The target is a response regulator receiver domain-containing protein from Algoriphagus.

Target sequence: MNFKEKIILHVDDDPDDRDLLREVMQKVAPNVKLTFAINGLQALETLNLAKETQSLPCLIVLDLNMPYLNGAQTFERIKADTSLSKIPIVVLSSGENPSDKSMFSQAGVDYFAKPIEFSALKAIGSHLANLCC

Starting nanobody, numbered sequentially along the chain: QVQLVESGGGLVQAGGSLRLSCGASGTDFSLNGVGWYRQASGKQRELVASINSEGNTNYADSVKGRFTISRDNAKNTVYLQMNSLKPEDTAVYYCKAFDLGEEGAKLYWGQGTQVTVSS

Backbone model:
């Protein structure tokens, strides 16, 4: 195993959504750490730096509607890099674009709409923890 | 305030050895990925060796078998043992720390230490 620290990279430009997922993960899996990137470009920069020191996250949680490099573009670039492509990705998005949902379903990637209710987000959080562990 | 300070550079004959040290304050190296990089005159900076928070290491092909990266968490210090030095190892050596924590990714560089290998 090249890493033991369980760190999830949450890629989302909305600080409220980042704070909310952090609160959920602290409740459902306090041993899993949550770090963030505010857009796809920062996410890719973070991942490229992390691989240099063998410090890659165990899971990426990806919002699709972001400025600069959107989530679908970010996903494609991650999958194109063989050193990154094995990191599991879960989409957690406020967007309701059916073509995006179909694309990720065909790729075998879990796709969740951001829920209104905290209890639904806790269920997603538990799923994320299981994927990282 | 995070500071990384390299030491141990100098002039050495080809075939000799040096040990570089990177001491940190303001960050906990036990939680960071740490790398040694070098930049020869007129060249781009390149990764030489890295060590993650769990002690896993990686080396550039040009230094495998000659250089060893290690960490001493009690001293918050990372070392680069450089053996069988060659003139082409001449460069400024930099330490970099990468902290992927709850406040996002943080990147810290040292100021560098000169290594000169004479033929």
């Amino acid at each position: 195993m090249n890493f033991k620290e369980k760190i999830i990279l949450h890629v989302d430009d909305d600080p409220d959504d980042r704070d909310l997922l952090r609160e959920v993960m602290q409740k459902v899996a306090p041993n899993v750490k949550l770090t963030f990137a505010i857009n796809g470009l920062q996410a890719l920069e973070t991942l490229n730096l992390a691989k240099e020191t063998q410090s890659l996250p165990c899971l990426i949680v990806l919002d699709l509607n972001m400025p600069y490099l959107n989530g679908a573009q970010t996903f494609e670039r991650i999958k194109a890099d063989t050193s990154l492509s094995k990191i599991p990705i879960v989409v957690l998005s406020s967007g309701e674009n059916p073509s995006d949902k179909s694309m990720f379903s065909q790729a075998g990637v879990d796709y969740f709409a951001k829920p209104i209710e905290f209890s639904a987000l806790k269920a997603i959080g538990s799923h994320l923890a299981n994927l990282c562990c | 305030q995070v500071q990384l300070v390299e030491s141990g550079g100098g002039l050495v004959q080809a075939g000799g050895s040096l040990r570089l040290s990177c001491g940190a304050s303001g960050t906990d190296f036990s939680l960071n990925g740490v790398g040694w990089y070098r930049q020869a005159s007129g060249k781009q900076r390149e990764l030489v060796a890295s060590i993650n928070s769990e002690g896993n290491t990686n080396y550039a092909d040009s230094v495998k078998g000659r250089f060893t990266i290690s960490r001493d968490n009690a001293k918050n210090t990372v070392y680069l043992q450089m053996n069988s030095l060659k003139p082409e190892d001449t460069a400024v050596y930099y330490c970099k720390a990468f902290d992927l924590g709850e406040e996002g990714a943080k990147l810290y560089w040292g100021q560098g230490t000169q290594v000169t290998v004479s033929s």

All structures and binding effects described here came from computation rather than measurement.

## Design 1: L107R

The edit L107R was predicted to diminish binding sharply. In the binder's CDR3, L107 had rested against target L49, and with arginine there the complex could not be modelled reliably. A long, charged side chain was probably a poor partner for that hydrophobic surface.

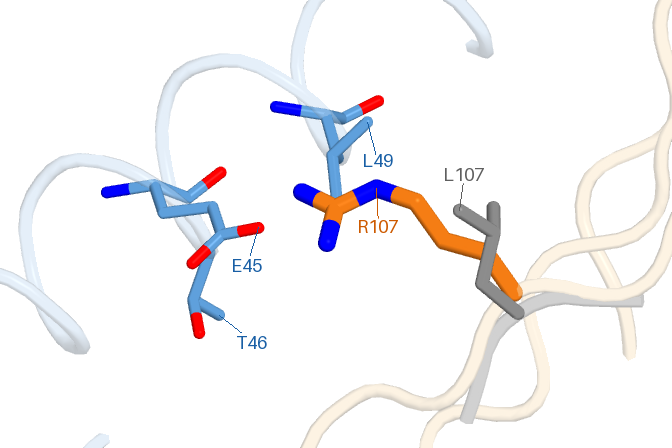
L107R overlaid on the parent's pose near target E45, T46 and L49, with the old side chain gray, the new one orange and target residues blue. Here and below, any dashes link polar atoms that lie close in one sampled model; the text counts only contacts that most of the models share.

## Design 2: N58D

With N58D, predicted binding was stronger. This CDR2 position only grazed target Q54, both before and after, so the contacts did not explain the gain. The edit, which added negative charge with little change in shape, entered the parent sequence.

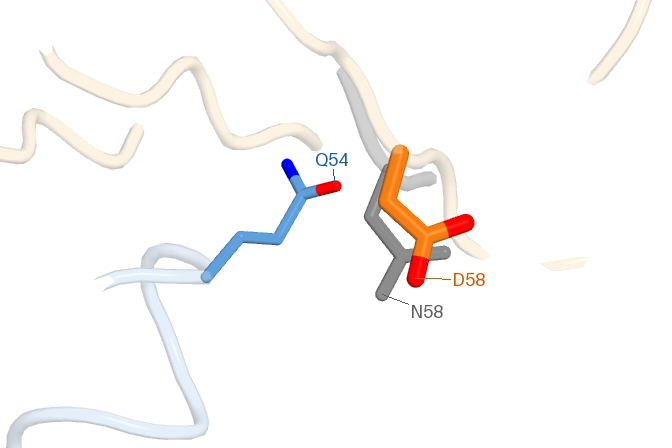
N58D beside target Q54.

## Design 3: N56S

N56S left predicted binding essentially unchanged. This CDR2 residue hydrogen-bonded to target Q54 through its backbone, which serine did as well as asparagine. The parent sequence kept N56.

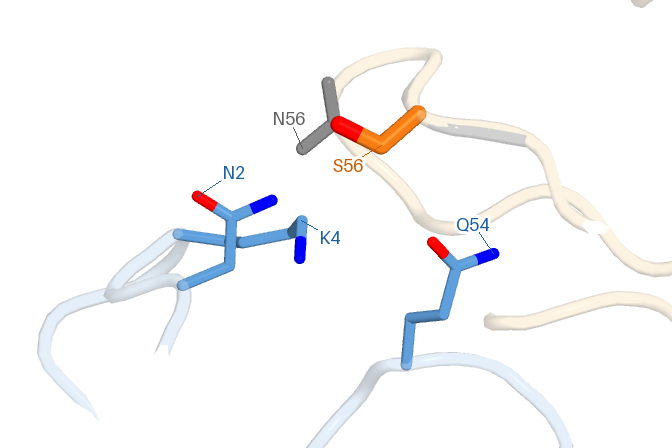
N56S with target N2, K4 and Q54.

## Design 4: E102V

Predicted binding was far weaker with E102V. The backbone of CDR3 residue E102 had hydrogen-bonded to target R22, and the variant had no trustworthy bound structure. A backbone bond alone did not explain the loss, though removing negative charge near an arginine may have mattered.

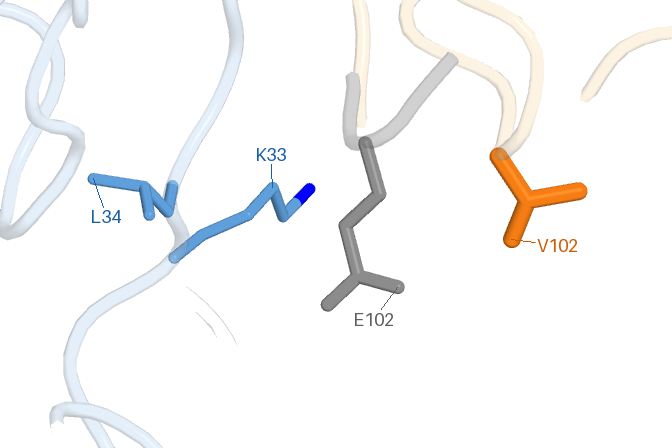
E102V overlaid on the parent's pose near target K33 and L34.

## Design 5: L100S

L100S was predicted to diminish binding greatly. In CDR3, L100 had lain against I7 and T35 on the target's strands. Serine left the binding mode uncertain, probably because it was too small to cover that surface.

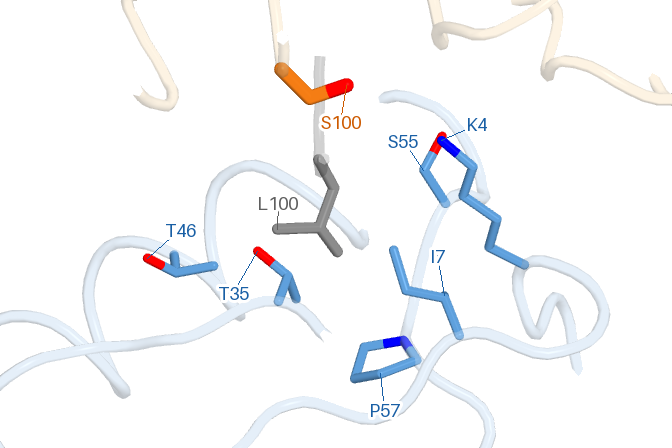
L100S overlaid on the parent's pose among target K4, I7, T35, T46, S55 and P57.

## Design 6: G35N

The CDR1 edit G35N made predicted binding much weaker. Binder G35 had only brushed target T53, and no dependable complex emerged with asparagine. Because glycine has no side chain, the replacement may have crowded the target or neighboring binder residues.

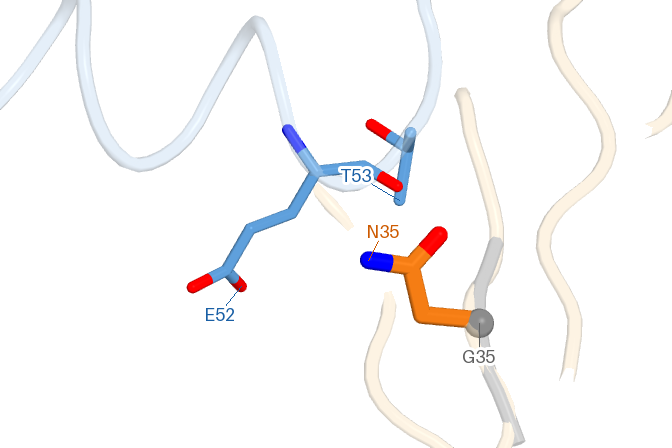
G35N overlaid on the parent's pose beside target E52 and T53.

## Design 7: V34S

For V34S, predicted binding was also far weaker. Binder V34, in CDR1, had made marginal contact with target T53, too little to explain why the variant could not be placed reliably. This position usually points into a nanobody's core, so serine may have loosened the loop's support.

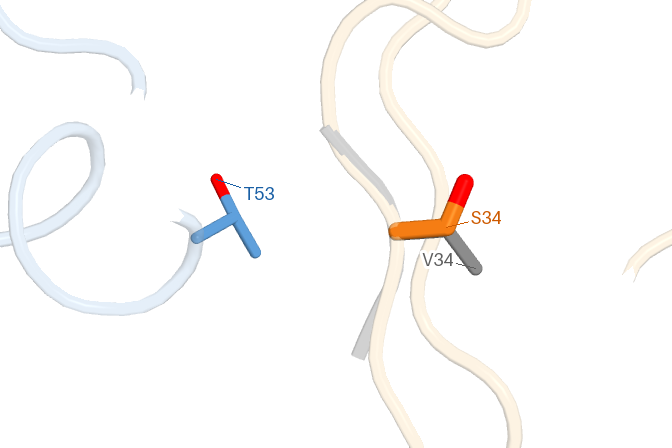
V34S overlaid on the parent's pose near target T53.

## Design 8: G33L

G33L was predicted to diminish binding severely. Binder G33, also in CDR1, had skimmed target T53 and S55, whereas the leucine variant gave no credible bound arrangement. The glycine's light contact may have reflected a close approach with no room for bulk.

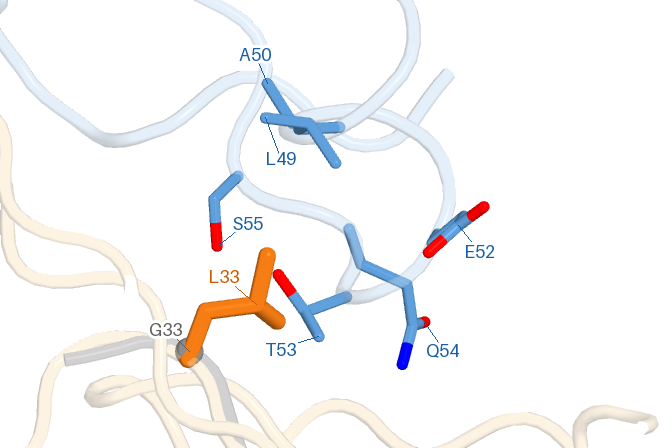
G33L overlaid on the parent's pose near target L49, A50 and E52 through S55.

## Design 9: F98Y

Predicted binding became much weaker with F98Y. In CDR3, F98 had nestled against target L49, A50 and S55. Tyrosine added just a hydroxyl, yet the modelled complex became unreliable, suggesting that this largely nonpolar site could not accommodate a longer side chain with a polar tip.

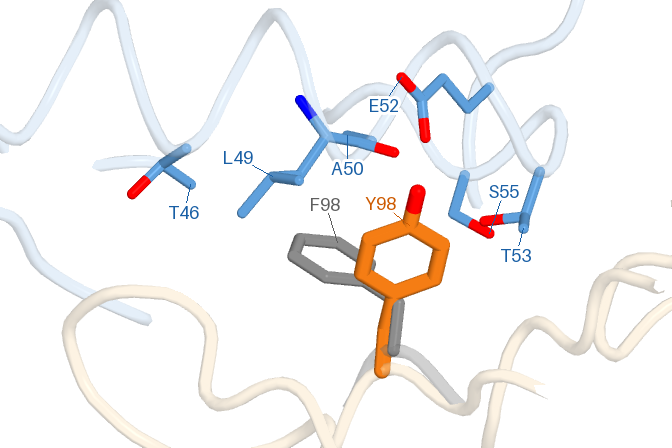
F98Y overlaid on the parent's pose among target T46, L49, A50, E52, T53 and S55.

## Design 10: L107I

L107I was predicted to boost binding. Isoleucine leaned on target L49 just as leucine had, so no new contact accounted for the gain. Unlike arginine, it preserved the hydrophobic pairing, and its earlier branching may have improved the fit. It joined N58D in the parent sequence.

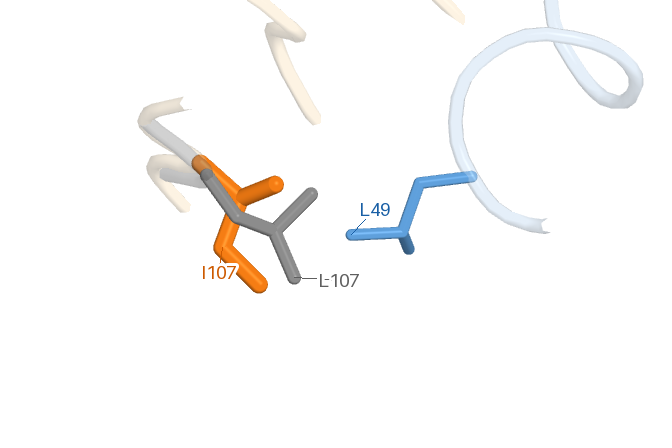
L107I against target L49.

## Design 11: G33R

With G33R, predicted binding was far weaker. The glycine's slight contact with target T53 and S55 again gave way to an uncertain complex. Since leucine and arginine differ in chemistry but fared alike, size or the loss of glycine's backbone freedom was the likelier cause.

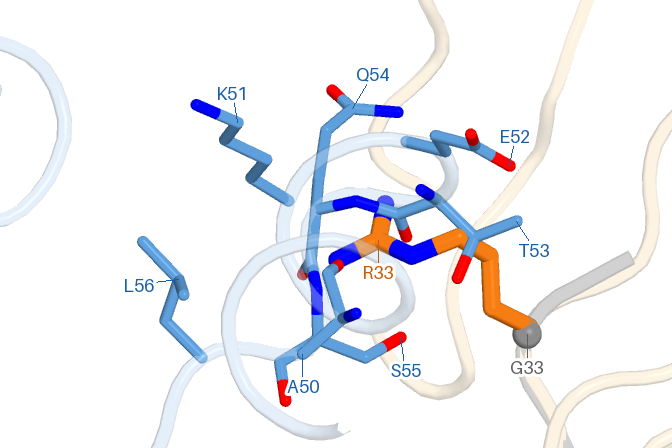
G33R overlaid on the parent's pose beside target A50 through L56.

## Design 12: G35H

G35H was predicted to diminish binding markedly. Where binder G35 had sat lightly against target T53, histidine, like asparagine, yielded no convincing complex. Both could form hydrogen bonds, but there appeared to be too little space for either.

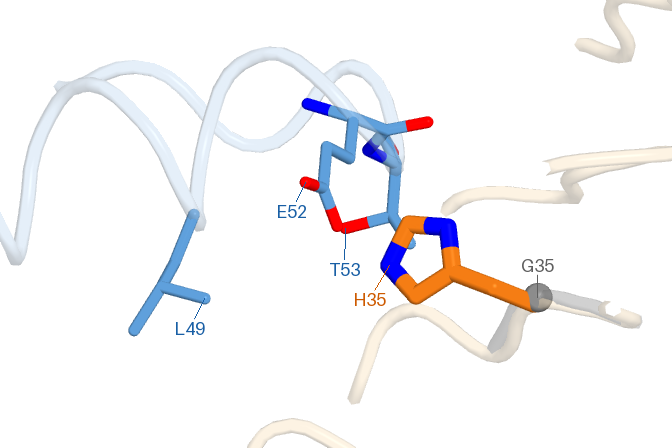
G35H overlaid on the parent's pose near target L49, E52 and T53.

## Design 13: L100Y

Predicted binding was stronger with L100Y. Tyrosine kept leucine's contacts with target I7 and T35 and reached T46 and S55 as well. Its hydroxyl hydrogen-bonded to the backbone of target S55, and its own backbone bonded to target K33.

Nearby, binder D99 gained a salt bridge to target K33, while binder E102 gained one to R22 and a backbone-to-backbone hydrogen bond with F36. The larger ring probably filled the site better and helped seat the surrounding loop. The edit was carried into the parent sequence.

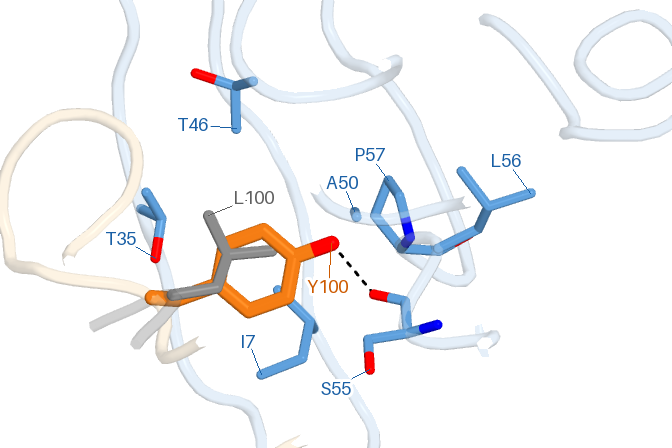
L100Y among target I7, T35, T46, A50, S55, L56 and P57.

## Design 14: E54G

The CDR2 edit E54G made predicted binding far weaker. Binder E54 had lain along target F3 and K4 and hydrogen-bonded to the backbones of K4 and E5, whereas glycine merely grazed K4.

Binder A105 gained contact with target T46, but D99 lost its salt bridge to K33, E102 its packing against F36, and E103 its hydrogen bond to Q42. These distant losses in CDR3 suggested that the glutamate helped position the whole nanobody.

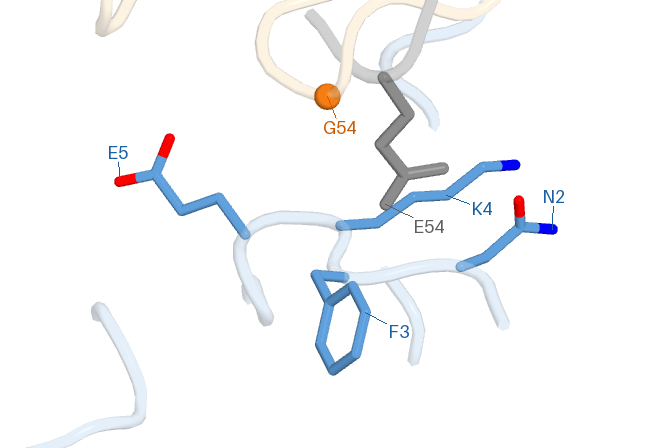
E54G beside target N2, F3, K4 and E5.

## Design 15: F98L

F98L had little effect on predicted binding. Leucine retained contact with target L49 and A50 but not S55. Binder K96 traded its salt bridge to E52 for packing against L49, and A105 gained backbone hydrogen bonds to target T35 and F36. Meanwhile, binder D99 lost its salt bridge to K33, and Y100 its contact with T46.

These changes seemed to balance, implying that the site needed a nonpolar side chain but not necessarily a ring. F98 stayed in the parent sequence.

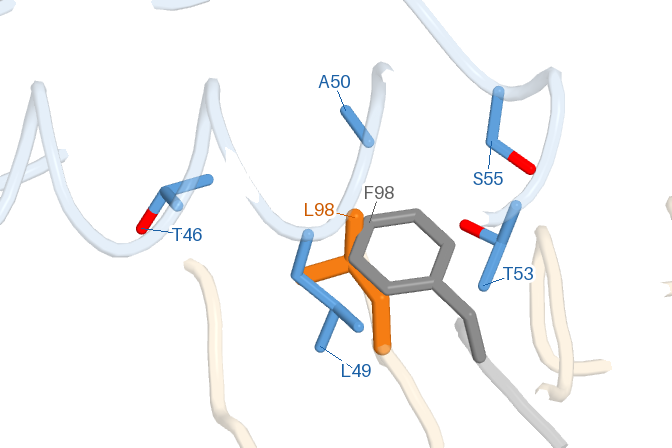
F98L among target T46, L49, A50, T53 and S55.

## Design 16: E102V

Tried on the updated parent sequence, E102V was again predicted to diminish binding sharply. Glutamate had formed a salt bridge with target R22 and engaged F36 through both packing and a backbone hydrogen bond. Valine kept only faint contact with F36.

Binder Y100 gained contact with target K33 and ceded T46 to A105, while E103 lost its packing and hydrogen bond with Q42. The short, uncharged valine probably could not hold this part of CDR3 in place.

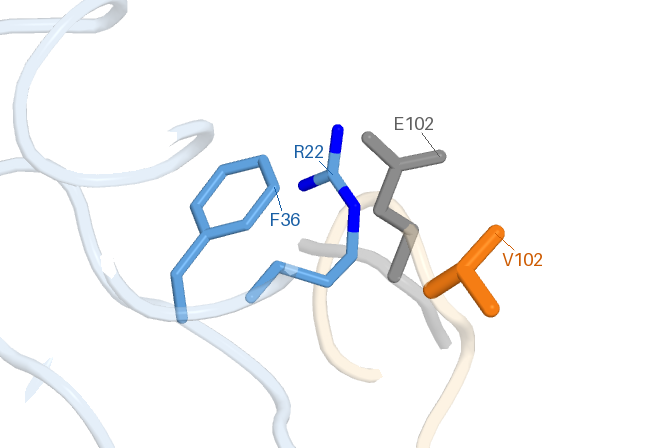
E102V with target R22 and F36.

## What the predictions favor

The best design was Design 13, carrying N58D/L100Y/L107I. Its modelled interface was confident, and its predicted binding was far stronger than that of the starting nanobody.

Final sequence: QVQLVESGGGLVQAGGSLRLSCGASGTDFSLNGVGWYRQASGKQRELVASINSEGNTDYADSVKGRFTISRDNAKNTVYLQMNSLKPEDTAVYYCKAFDYGEEGAKIYWGQGTQVTVSS

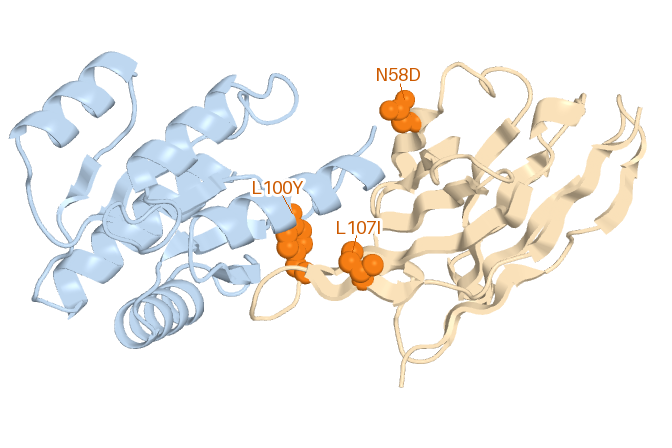
The final complex, with the target pale blue, the binder pale orange and side chains that differ from the start shown as orange spheres.

The predictions favor hydrophobic side chains against target L49: isoleucine at binder position 107, and phenylalanine or leucine at 98. At 100 they favor tyrosine, spanning target I7, T35, T46 and S55. Glutamates at binder 54 and 102 appear to anchor the interface at the target's N-terminal segment and at R22 and F36, respectively. Aspartate is preferred at 58 for reasons the contacts leave unclear, while 56 accepts asparagine or serine.

Binder Y37, L47, S50, N52 and K96 engaged target E52 through Q54 in the final model, though none was varied.

The predictions argue against adding bulk at binder G33 or G35, placing serine at 34 or 100, tyrosine at 98 or arginine at 107, and replacing the anchoring glutamates with short, uncharged residues.